# Nanobody changes against a DUF4136 domain-containing protein

Target, a DUF4136 domain-containing protein from Flavobacteriaceae (possibly a single domain): MKRLFAFASFIFLMLLTSCGGPKAYFDYDQNISFNQFQSFNFYPEMDSGLNQLDEERLKKALTVKLQEEGYTLTEIPDFKINFYTEIFKKQNNNTIGIGVGGGAGAVGGGVSSGVPLGTSKVYMSVTLEFANAIDNELYWQAVVEHKIKENATPEERMLFFTEIVNEALENYPPEE

Starting nanobody, with each chain numbered sequentially: EVQLVESGGGLVQAGGSLRLSCVASGITDPLKTMAWYRQPPGNERDWVATIRGENTAYADSVKGRFTVSRDNAKNTLYLQMNSLEPEDTATYYCWDKKRKIWGQGTLVTVSS

Folding the sequences together gives this model.
């Protein structure tokens, strides 16, 4: 009976490791070879909906992850990255409103205005767009939803964007 | 079925060199993006180097001292480590992105 109890405990622990995290949805051009895209940069004047500190955190998270995957940041890239964000609230079985983001403040603008996060869970939706640098044609997109932590420290904000980027790029390129 | 097996670790004095190998077995598709990571004792796993096609990338702490390469005919990834420092002491792991698999690791110890 100890072996049966040990197996049940092990299975239960495995289930706990699959707890929720960010969720990603993606779309891409099926008619191209992703091998042509090796170097990257960001569009110079993005309207991301993030304040300057969080925009730089997201850029850093993207840069670090892409470089770890063998892509190179250059002034004349193969592809350019755009991103924008929206804030929305969920109550257990409903999503109420999207697009309270934008403007100045903390994570996601709208949250930074001091809006209480009491009874509702607040999420950020981050859309990442990779476009061919020559013709600006979008070839890959990811939308990542992640729960916002109330009163996050700078380190926790960096982790938040790192988790978003890790989720988005887990299956990039889609051919790999 | 697919396995990654690292080898070439050991004890070396500071300033020395080692060459690590990672052999991929059970491969039916070409190897694409592969990487080396390392886990220092009591610490988290850190990225070291990546090879993707003909492109390579290195962590700042190893740039200029380490070289990643591969032999596609042998399905083998290499890490040439030169000018080793005690801070390079770690278990080194091979990573295959497509299959999301790790090797079992090879221990490198750099003594002062």
């Amino acid at each position: 009976m100890k072996r049966l109890f040990a197996f049940a405990s092990f299975i239960f622990l495995m289930l706990l490791t699959s707890c929720g995290g960010p969720k990603a949805y993606f779309d891409y051009d099926q008619n191209i070879s992703f091998n042509q895209f090796q170097s990257f940069n960001f569009y110079p004047e993005m309207d991301s909906g993030l304040n300057q500190l969080d925009e730089e955190r997201l850029k850093k998270a993207l840069t670090v992850k892409l470089q770890e995957e063998g892509y190179t940041l250059t002034e004349i890239p193969d592809f350019k990255i755009n991103f924008y964000t929206e804030i929305f609230k969920k109550q257990n079985n409903n999503t109420i409103g999207i697009g309270v983001g934008g403007g100045a403040g903390a994570v996601g603008g709208g949250v930074s205005s001091g809006v209480p996060l009491g009874t509702s869970k607040v999420y950020m939706s981050v859309t990442l767009e990779f476009a061919n640098a020559i013709d600006n044609e979008l070839y890959w997109q990811a939308v990542v939803e992640h729960k916002i932590k109330e009163n996050a420290t700078p380190e926790e904000r960096m982790l938040f964007f790192t988790e978003i980027v890790n989720e988005a790029l887990e299956n990039y390129p889609p051919e790999e | 079925e697919v396995q990654l097996v690292e080898s070439g670790g050991g004890l070396v004095q500071a300033g020395g060199s080692l060459r690590l190998s990672c052999v991929a077995s059970g491969i039916t598709d070409p190897l694409k993006t592969m990487a080396w990571y390392r886990q220092p004792p009591g610490n988290e796993r850190d990225w070291v180097a990546t090879i993707r096609g003909e492109n390579t990338a290195y962590a700042d702490s190893v740039k200029g001292r380490f070289t990643v390469s591969r032999d596609n005919a042998k399905n083998t990834l290499y890490l040439q480590m030169n000018s080793l420092e005690p801070e390079d002491t770690a278990t080194y792991y091979c990573w295959d992105k497509k299959r999301k698999i790790w090797g079992q690791g090879t221990l490198v110890t750099v003594s002062s």

Every structure and every effect on binding described here was computed, not measured.

## CDR2 near target Gln38 and Gly70

The first mutant carried p.Asn55Lys in CDR2, where the asparagine had hydrogen-bonded to target Gln38. Its predicted affinity was lower than that of the starting design, which remained the current lead. Lys55 only grazed target Gln38 and Gly70, and binder Thr50 lost its packing against target Glu68. The long, charged side chain seemed a poor substitute for a compact amide.

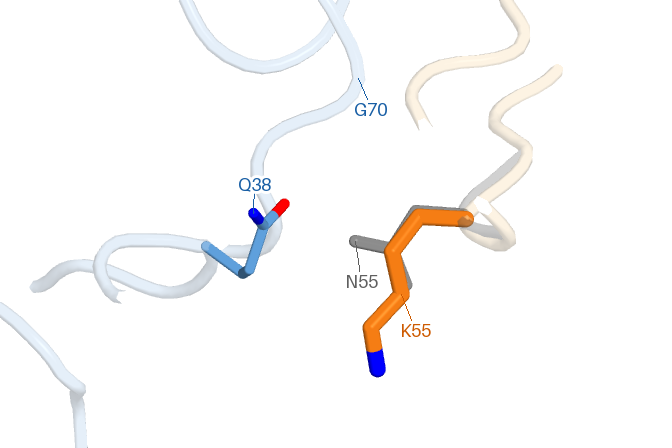
Close-up of p.Asn55Lys, with the old side chain in gray, the new one in orange, and target Gln38 and Gly70 in blue. In every panel, a dashed line is a polar contact in that particular model; the text goes by what most predictions agree on, which may be fewer bonds.

The change p.Ala57Asn replaced a CDR2 alanine that had lightly brushed target Gln67 and Gly70. This mutant's affinity was estimated to be higher than the current lead's, and the change was carried forward. Asn57 hydrogen-bonded to the backbone of target Gln67 and Tyr71 and rested against Gly70. Binder Arg52 traded a bond to the backbone of target Glu69 for one to Tyr71, while binder Lys97 gained one to the backbone of target Leu169. The amide probably helped by bridging the target's helix and adjoining loop, which a methyl group cannot do.

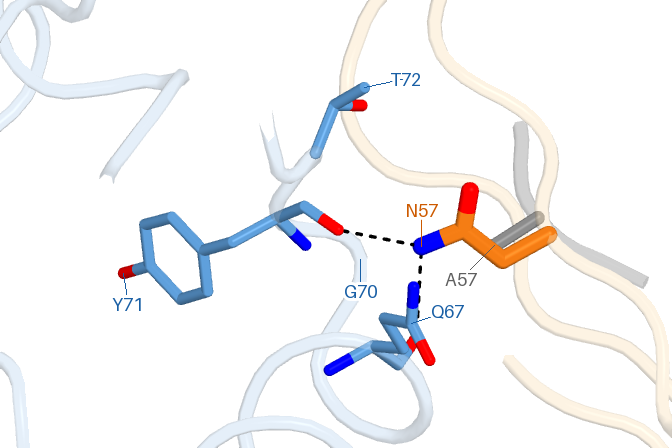
The p.Ala57Asn site with target Gln67, Gly70, Tyr71 and Thr72.

In p.Arg52Gln, glutamine replaced a CDR2 arginine that had hydrogen-bonded to target Gln38 and Tyr71 and lain against Gly70 and Tyr71. The mutant was predicted to stick about as well as the current lead and was not adopted. Gln52 kept only the bond to target Gln38. Several other contacts lapsed, but binder Tyr37 engaged target Glu68 and binder Asp60 formed a salt bridge with target Lys60, perhaps offsetting the losses.

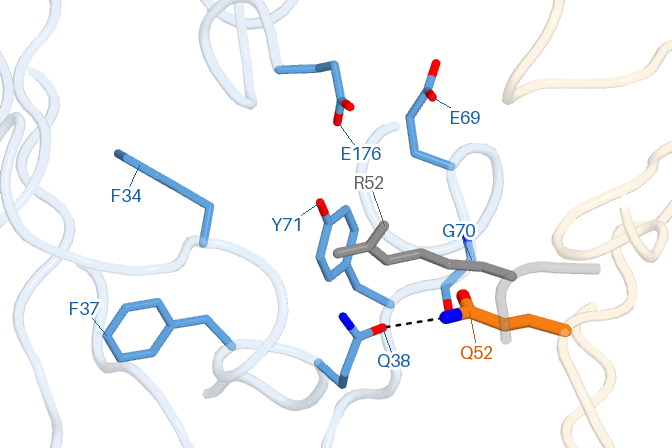
The p.Arg52Gln site among target residues including Gln38, Glu69, Gly70 and Tyr71.

## The target's C-terminal stretch and neighbouring loop

The CDR3 change p.Lys100Tyr removed a lysine that had hydrogen-bonded to target Asn171. Relative to the current lead, predicted affinity was far lower, and the change was dropped. No reliable bound arrangement emerged, so the tyrosine's contacts were unknown. A rigid ring may have been unable to stand in for a flexible, positively charged chain.

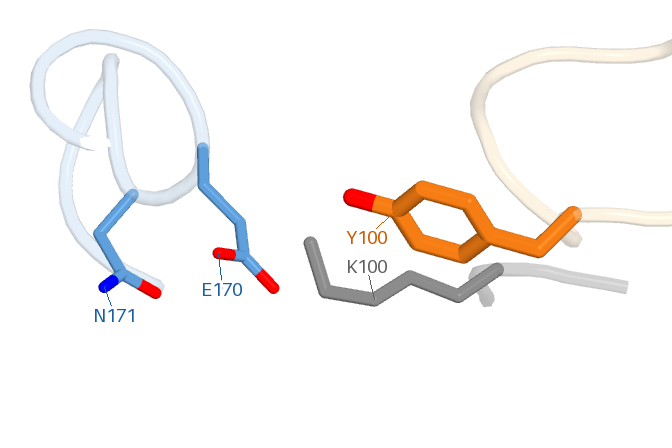
The p.Lys100Tyr site with target Glu170 and Asn171.

With p.Asn57Phe, an aromatic ring replaced the CDR2 amide that had bonded to the backbone of target Gln67 and Tyr71. Affinity was estimated to be far below that of the current lead, so Asn57 stayed. The mutant could not be placed on the target with confidence. Phenylalanine, like alanine, has no side-chain hydrogen-bonding groups, which suggested that this position needed polar bonds more than bulk.

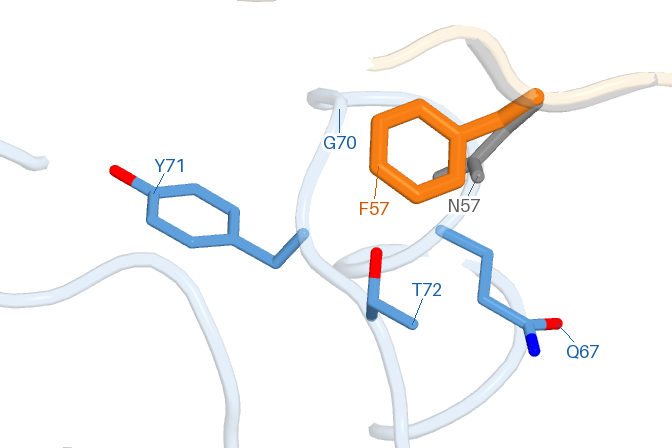
The p.Asn57Phe mutant laid onto the earlier design's pose, with target Gln67, Gly70, Tyr71 and Thr72.

The change p.Thr33Arg lengthened a CDR1 residue that had made only glancing contact with target Glu69 and Glu176. The resulting binder was predicted to stick far worse than the current lead and was set aside. Despite those nearby acids, Arg33 formed no salt bridge and merely skimmed target Tyr172 and Pro173. Binder Thr50, Lys97 and Lys98 lost contacts with target Gly70, Leu169 and Glu176, respectively, as though the large side chain had crowded its neighbours.

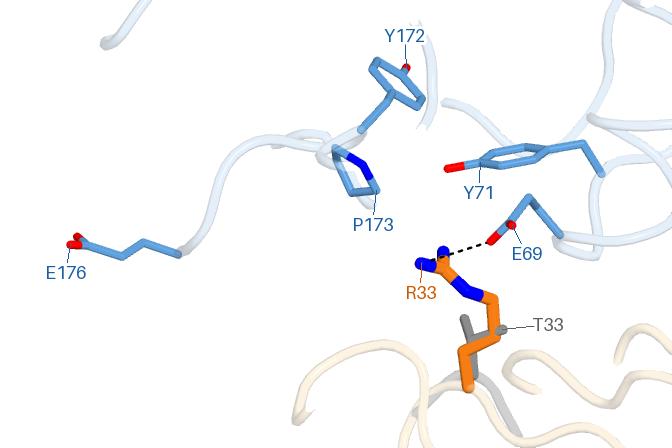
The p.Thr33Arg site with target Glu69, Tyr71, Tyr172, Pro173 and Glu176.

## The target helices at Asn35 and Glu69

The mutant p.Lys32Thr + p.Thr50Ala altered two loops. In CDR1, Lys32 had leaned on target Glu176; in CDR2, Thr50 had bonded to the backbone of target Glu68 and packed against Glu68 and Gly70. Predicted affinity was higher, and this mutant became the current lead. Thr32 made no lasting target contact and Ala50 only faint ones. However, binder Leu31 now met target Asn35, and binder Thr33 packed against target Glu69 and bonded to its backbone. Smaller side chains may have let CDR1 settle closer, though neither change could be credited alone.

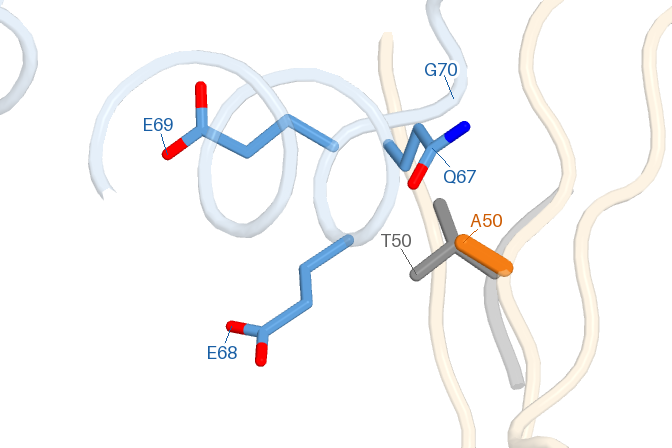
The p.Thr50Ala site with target Gln67, Glu68, Glu69 and Gly70.

Next, p.Leu31Ile reshaped the CDR1 side chain resting on target Asn35. Estimated affinity was close to that of the current lead, and leucine was retained. Ile31 touched the same residue, so the contact appeared indifferent to where the side chain branched.

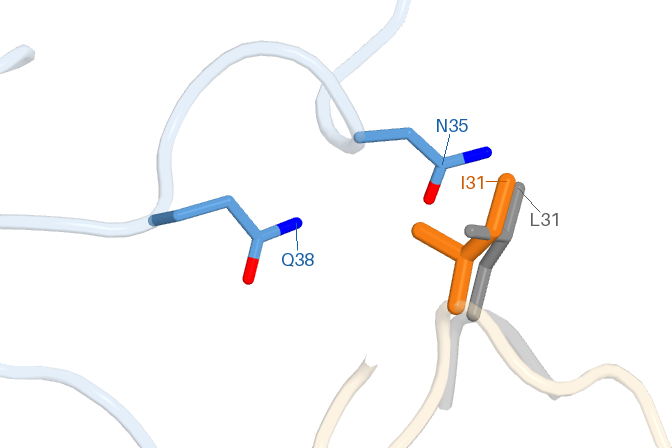
The p.Leu31Ile site with target Asn35 and Gln38.

In p.Thr33Val + p.Ala50Thr, CDR1 gave up the threonine that had bonded to the backbone of target Glu69, and CDR2 the alanine that had brushed target Gln67, Glu68 and Gly70. This binder was predicted to stick worse than the current lead, and neither change was kept. Val33, lacking a hydroxyl, scarcely reached target Glu69. Thr50 bonded to the backbone of target Glu68, while binder framework residue Trp47 lost its own bond to that backbone. Binder Tyr37 and Arg52 gained bonds, but Leu31 and Lys97 each lost a contact. Either change could have caused the decline.

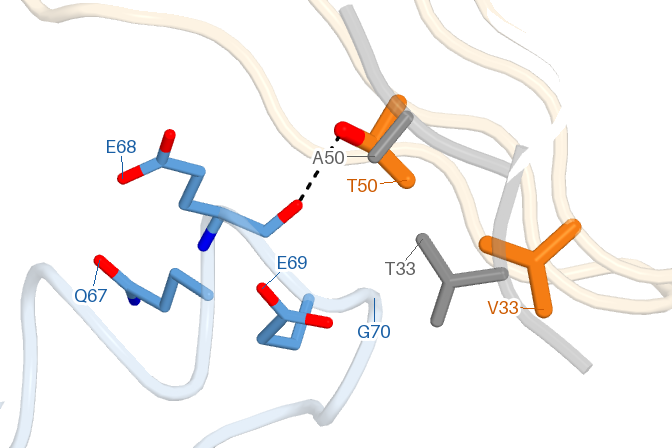
The p.Thr33Val + p.Ala50Thr sites with target Gln67, Glu68, Glu69 and Gly70.

The change p.Leu31Gln put a polar side chain where leucine had lain against target Asn35. Predicted affinity was similar, leaving the current lead in place. Gln31 preserved that packing without adding a hydrogen bond, which implied that hydrophobicity mattered little here.

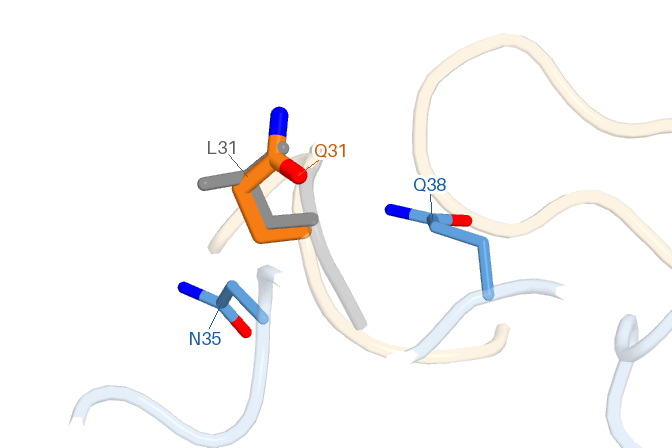
The p.Leu31Gln site with target Asn35 and Gln38.

Two aromatics entered with p.Thr33Trp + p.Lys98Phe. Binder Thr33 had held target Glu69 through packing and a backbone bond, whereas Lys98 in CDR3 had no persistent contact in the current lead. Affinity was estimated to be far lower, and the pair was dropped. The modelled complex was too uncertain to assign contacts. Crowding at position 33 would fit the arginine result, but the phenylalanine might also have contributed.

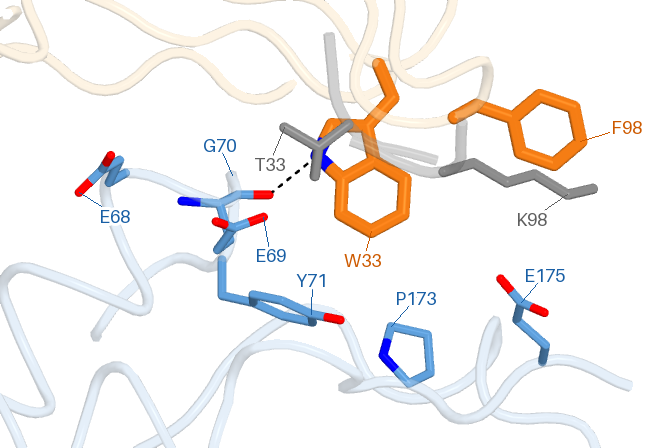
The p.Thr33Trp + p.Lys98Phe sites among target residues including Glu69, Tyr71, Pro173 and Glu175.

The pair p.Leu31Arg + p.Lys97Tyr replaced the leucine beside target Asn35 and a CDR3 lysine that had formed a salt bridge with target Glu69 and bonded to the backbone of Leu169 and Tyr172. The binder bearing both was expected to stick far worse than the current lead and was discarded. It found no dependable binding position. Because position 31 had tolerated other residues, losing the lysine's charge and bonds seemed the likelier cause, although this was not isolated.

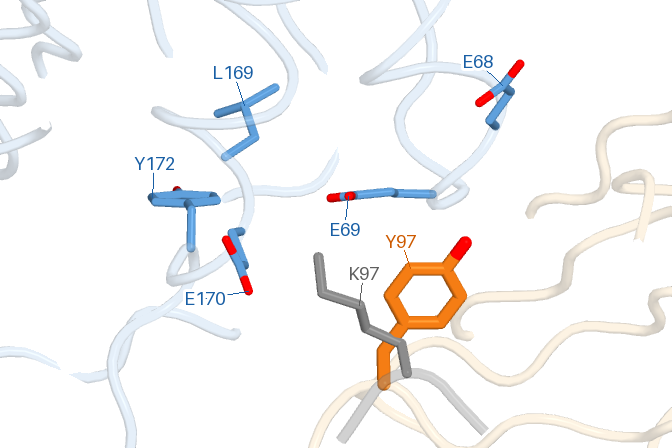
The p.Lys97Tyr site with target Glu68, Glu69, Leu169, Glu170 and Tyr172.

## CDR2 between target Gln38 and Glu68

The change p.Gly53Tyr added a ring at a CDR2 position that had made no stable target contact. Predicted affinity was higher, and the mutant became the current lead. Tyr53 lay against target Asn35 and Gln38, and binder Lys100 gained packing against target Glu170. Binder Leu31 left target Asn35, and binder Thr33 lost its bond to the backbone of target Glu69. The broad ring probably covered the two amide-bearing residues well enough to outweigh those losses.

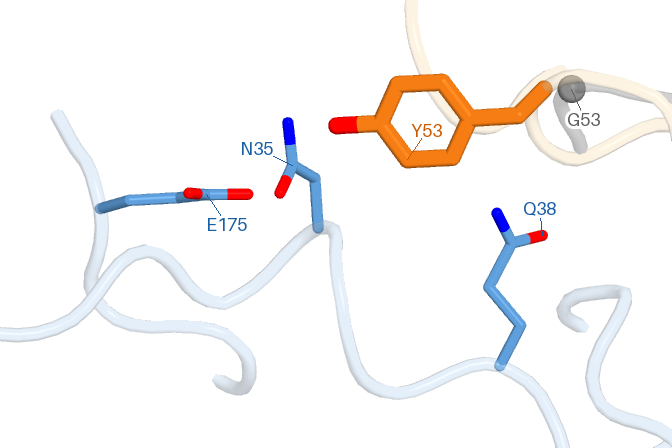
The p.Gly53Tyr site with target Asn35, Gln38 and Glu175.

The mutant p.Asn55Arg + p.Arg99Gln replaced a CDR2 asparagine that now only skimmed target Gln38, Gly70 and Thr72, and a CDR3 arginine with no regular target partner. Its affinity was estimated to be far below the current lead's, and it was not kept. Arg55 packed against and hydrogen-bonded to target Gln38. Meanwhile, binder Lys97 lost a bond to the backbone of target Glu170, and binder Lys98 came away from target Glu176. The longer residue at 55 may have shifted the binder, but the CDR3 change could also have been responsible.

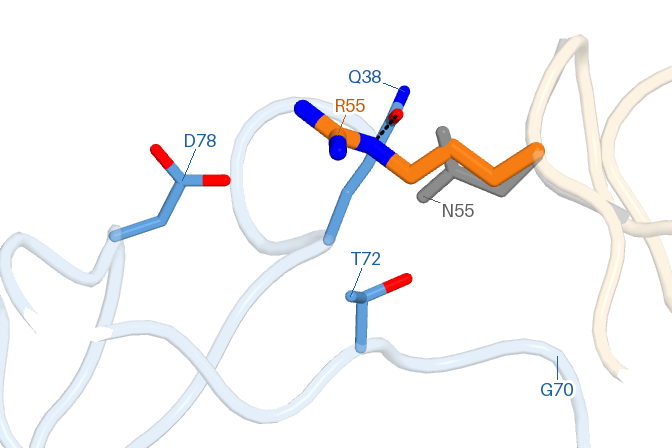
The p.Asn55Arg site with target Gln38, Gly70, Thr72 and Asp78.

The single change p.Asn55Glu put an acid in place of the same lightly engaged asparagine. This binder was predicted to stick far worse than the current lead, so Asn55 stayed. Glu55 pressed against target Gln38, and binder Lys97 again lost its bond to the backbone of target Glu170. Since both charges had fared poorly at position 55, side-chain length or charge of either sign seemed the likely problem.

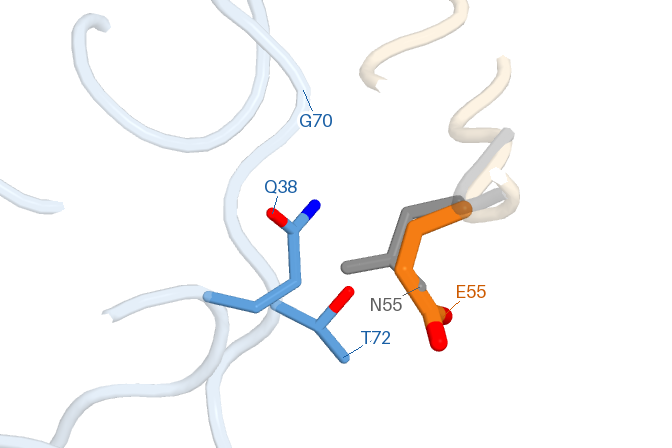
The p.Asn55Glu site with target Gln38, Gly70 and Thr72.

With p.Ala50Ser, a hydroxyl was added to the CDR2 alanine that had sat loosely against target residues Gln67 through Gly70. Predicted affinity was lower than the current lead's, and alanine was retained. Ser50 bonded to the backbone of target Glu68 and binder Thr33 regained its bond to that of target Glu69, but binder Trp47 lost its bond to target Glu68. The same exchange had accompanied the return of Thr50, suggesting that a hydroxyl here competed with the tryptophan.

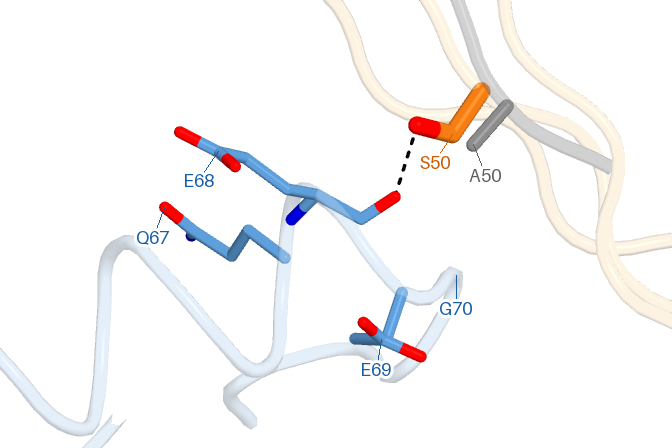
The p.Ala50Ser site with target Gln67, Glu68, Glu69 and Gly70.

## The whole interface

The best design overall carried p.Lys32Thr + p.Thr50Ala + p.Gly53Tyr + p.Ala57Asn. It was predicted to bind far better than the starting nanobody, through a confidently modelled interface.

Final sequence: EVQLVESGGGLVQAGGSLRLSCVASGITDPLTTMAWYRQPPGNERDWVAAIRYENTNYADSVKGRFTVSRDNAKNTLYLQMNSLEPEDTATYYCWDKKRKIWGQGTLVTVSS

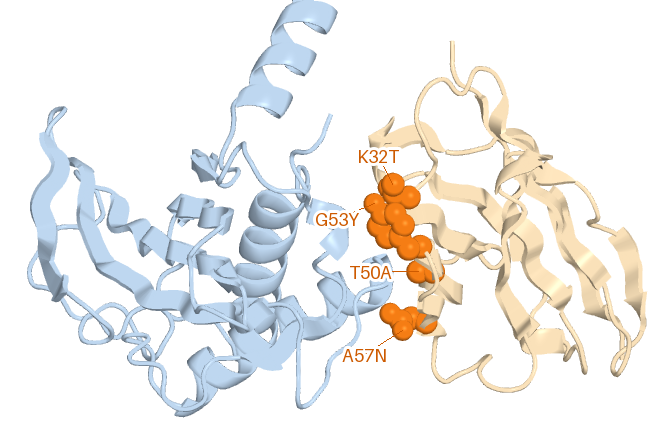
The whole final complex, with the target in pale blue, the binder in pale orange, and side chains differing from the start as orange spheres.

The predictions favored a binder that hydrogen-bonded to exposed backbone where the target's helices gave way to loops. Binder Asn57 supplied a short amide for target Gln67 and Tyr71, and binder Trp47 packed against target Gln67 and Glu68 while bonding to the latter's backbone. In CDR3, lysines suited the acidic surface: binder Lys97 paired with target Glu69 and reached the backbone of Leu169 and Glu170, binder Lys100 engaged target Glu170 and Asn171, and binder Lys98 lay against target Glu176. An aromatic ring at binder position 53 was favored over target Asn35 and Gln38.

Elsewhere on the binder, the predictions favored compact residues, namely Thr33, Ala50 and Asn55, while position 31 tolerated isoleucine or glutamine and position 52 tolerated glutamine. They argued against bulk at 33, a hydroxyl at 50, long charged side chains at 55, and aromatic replacements at 57, at 100 and probably at 97.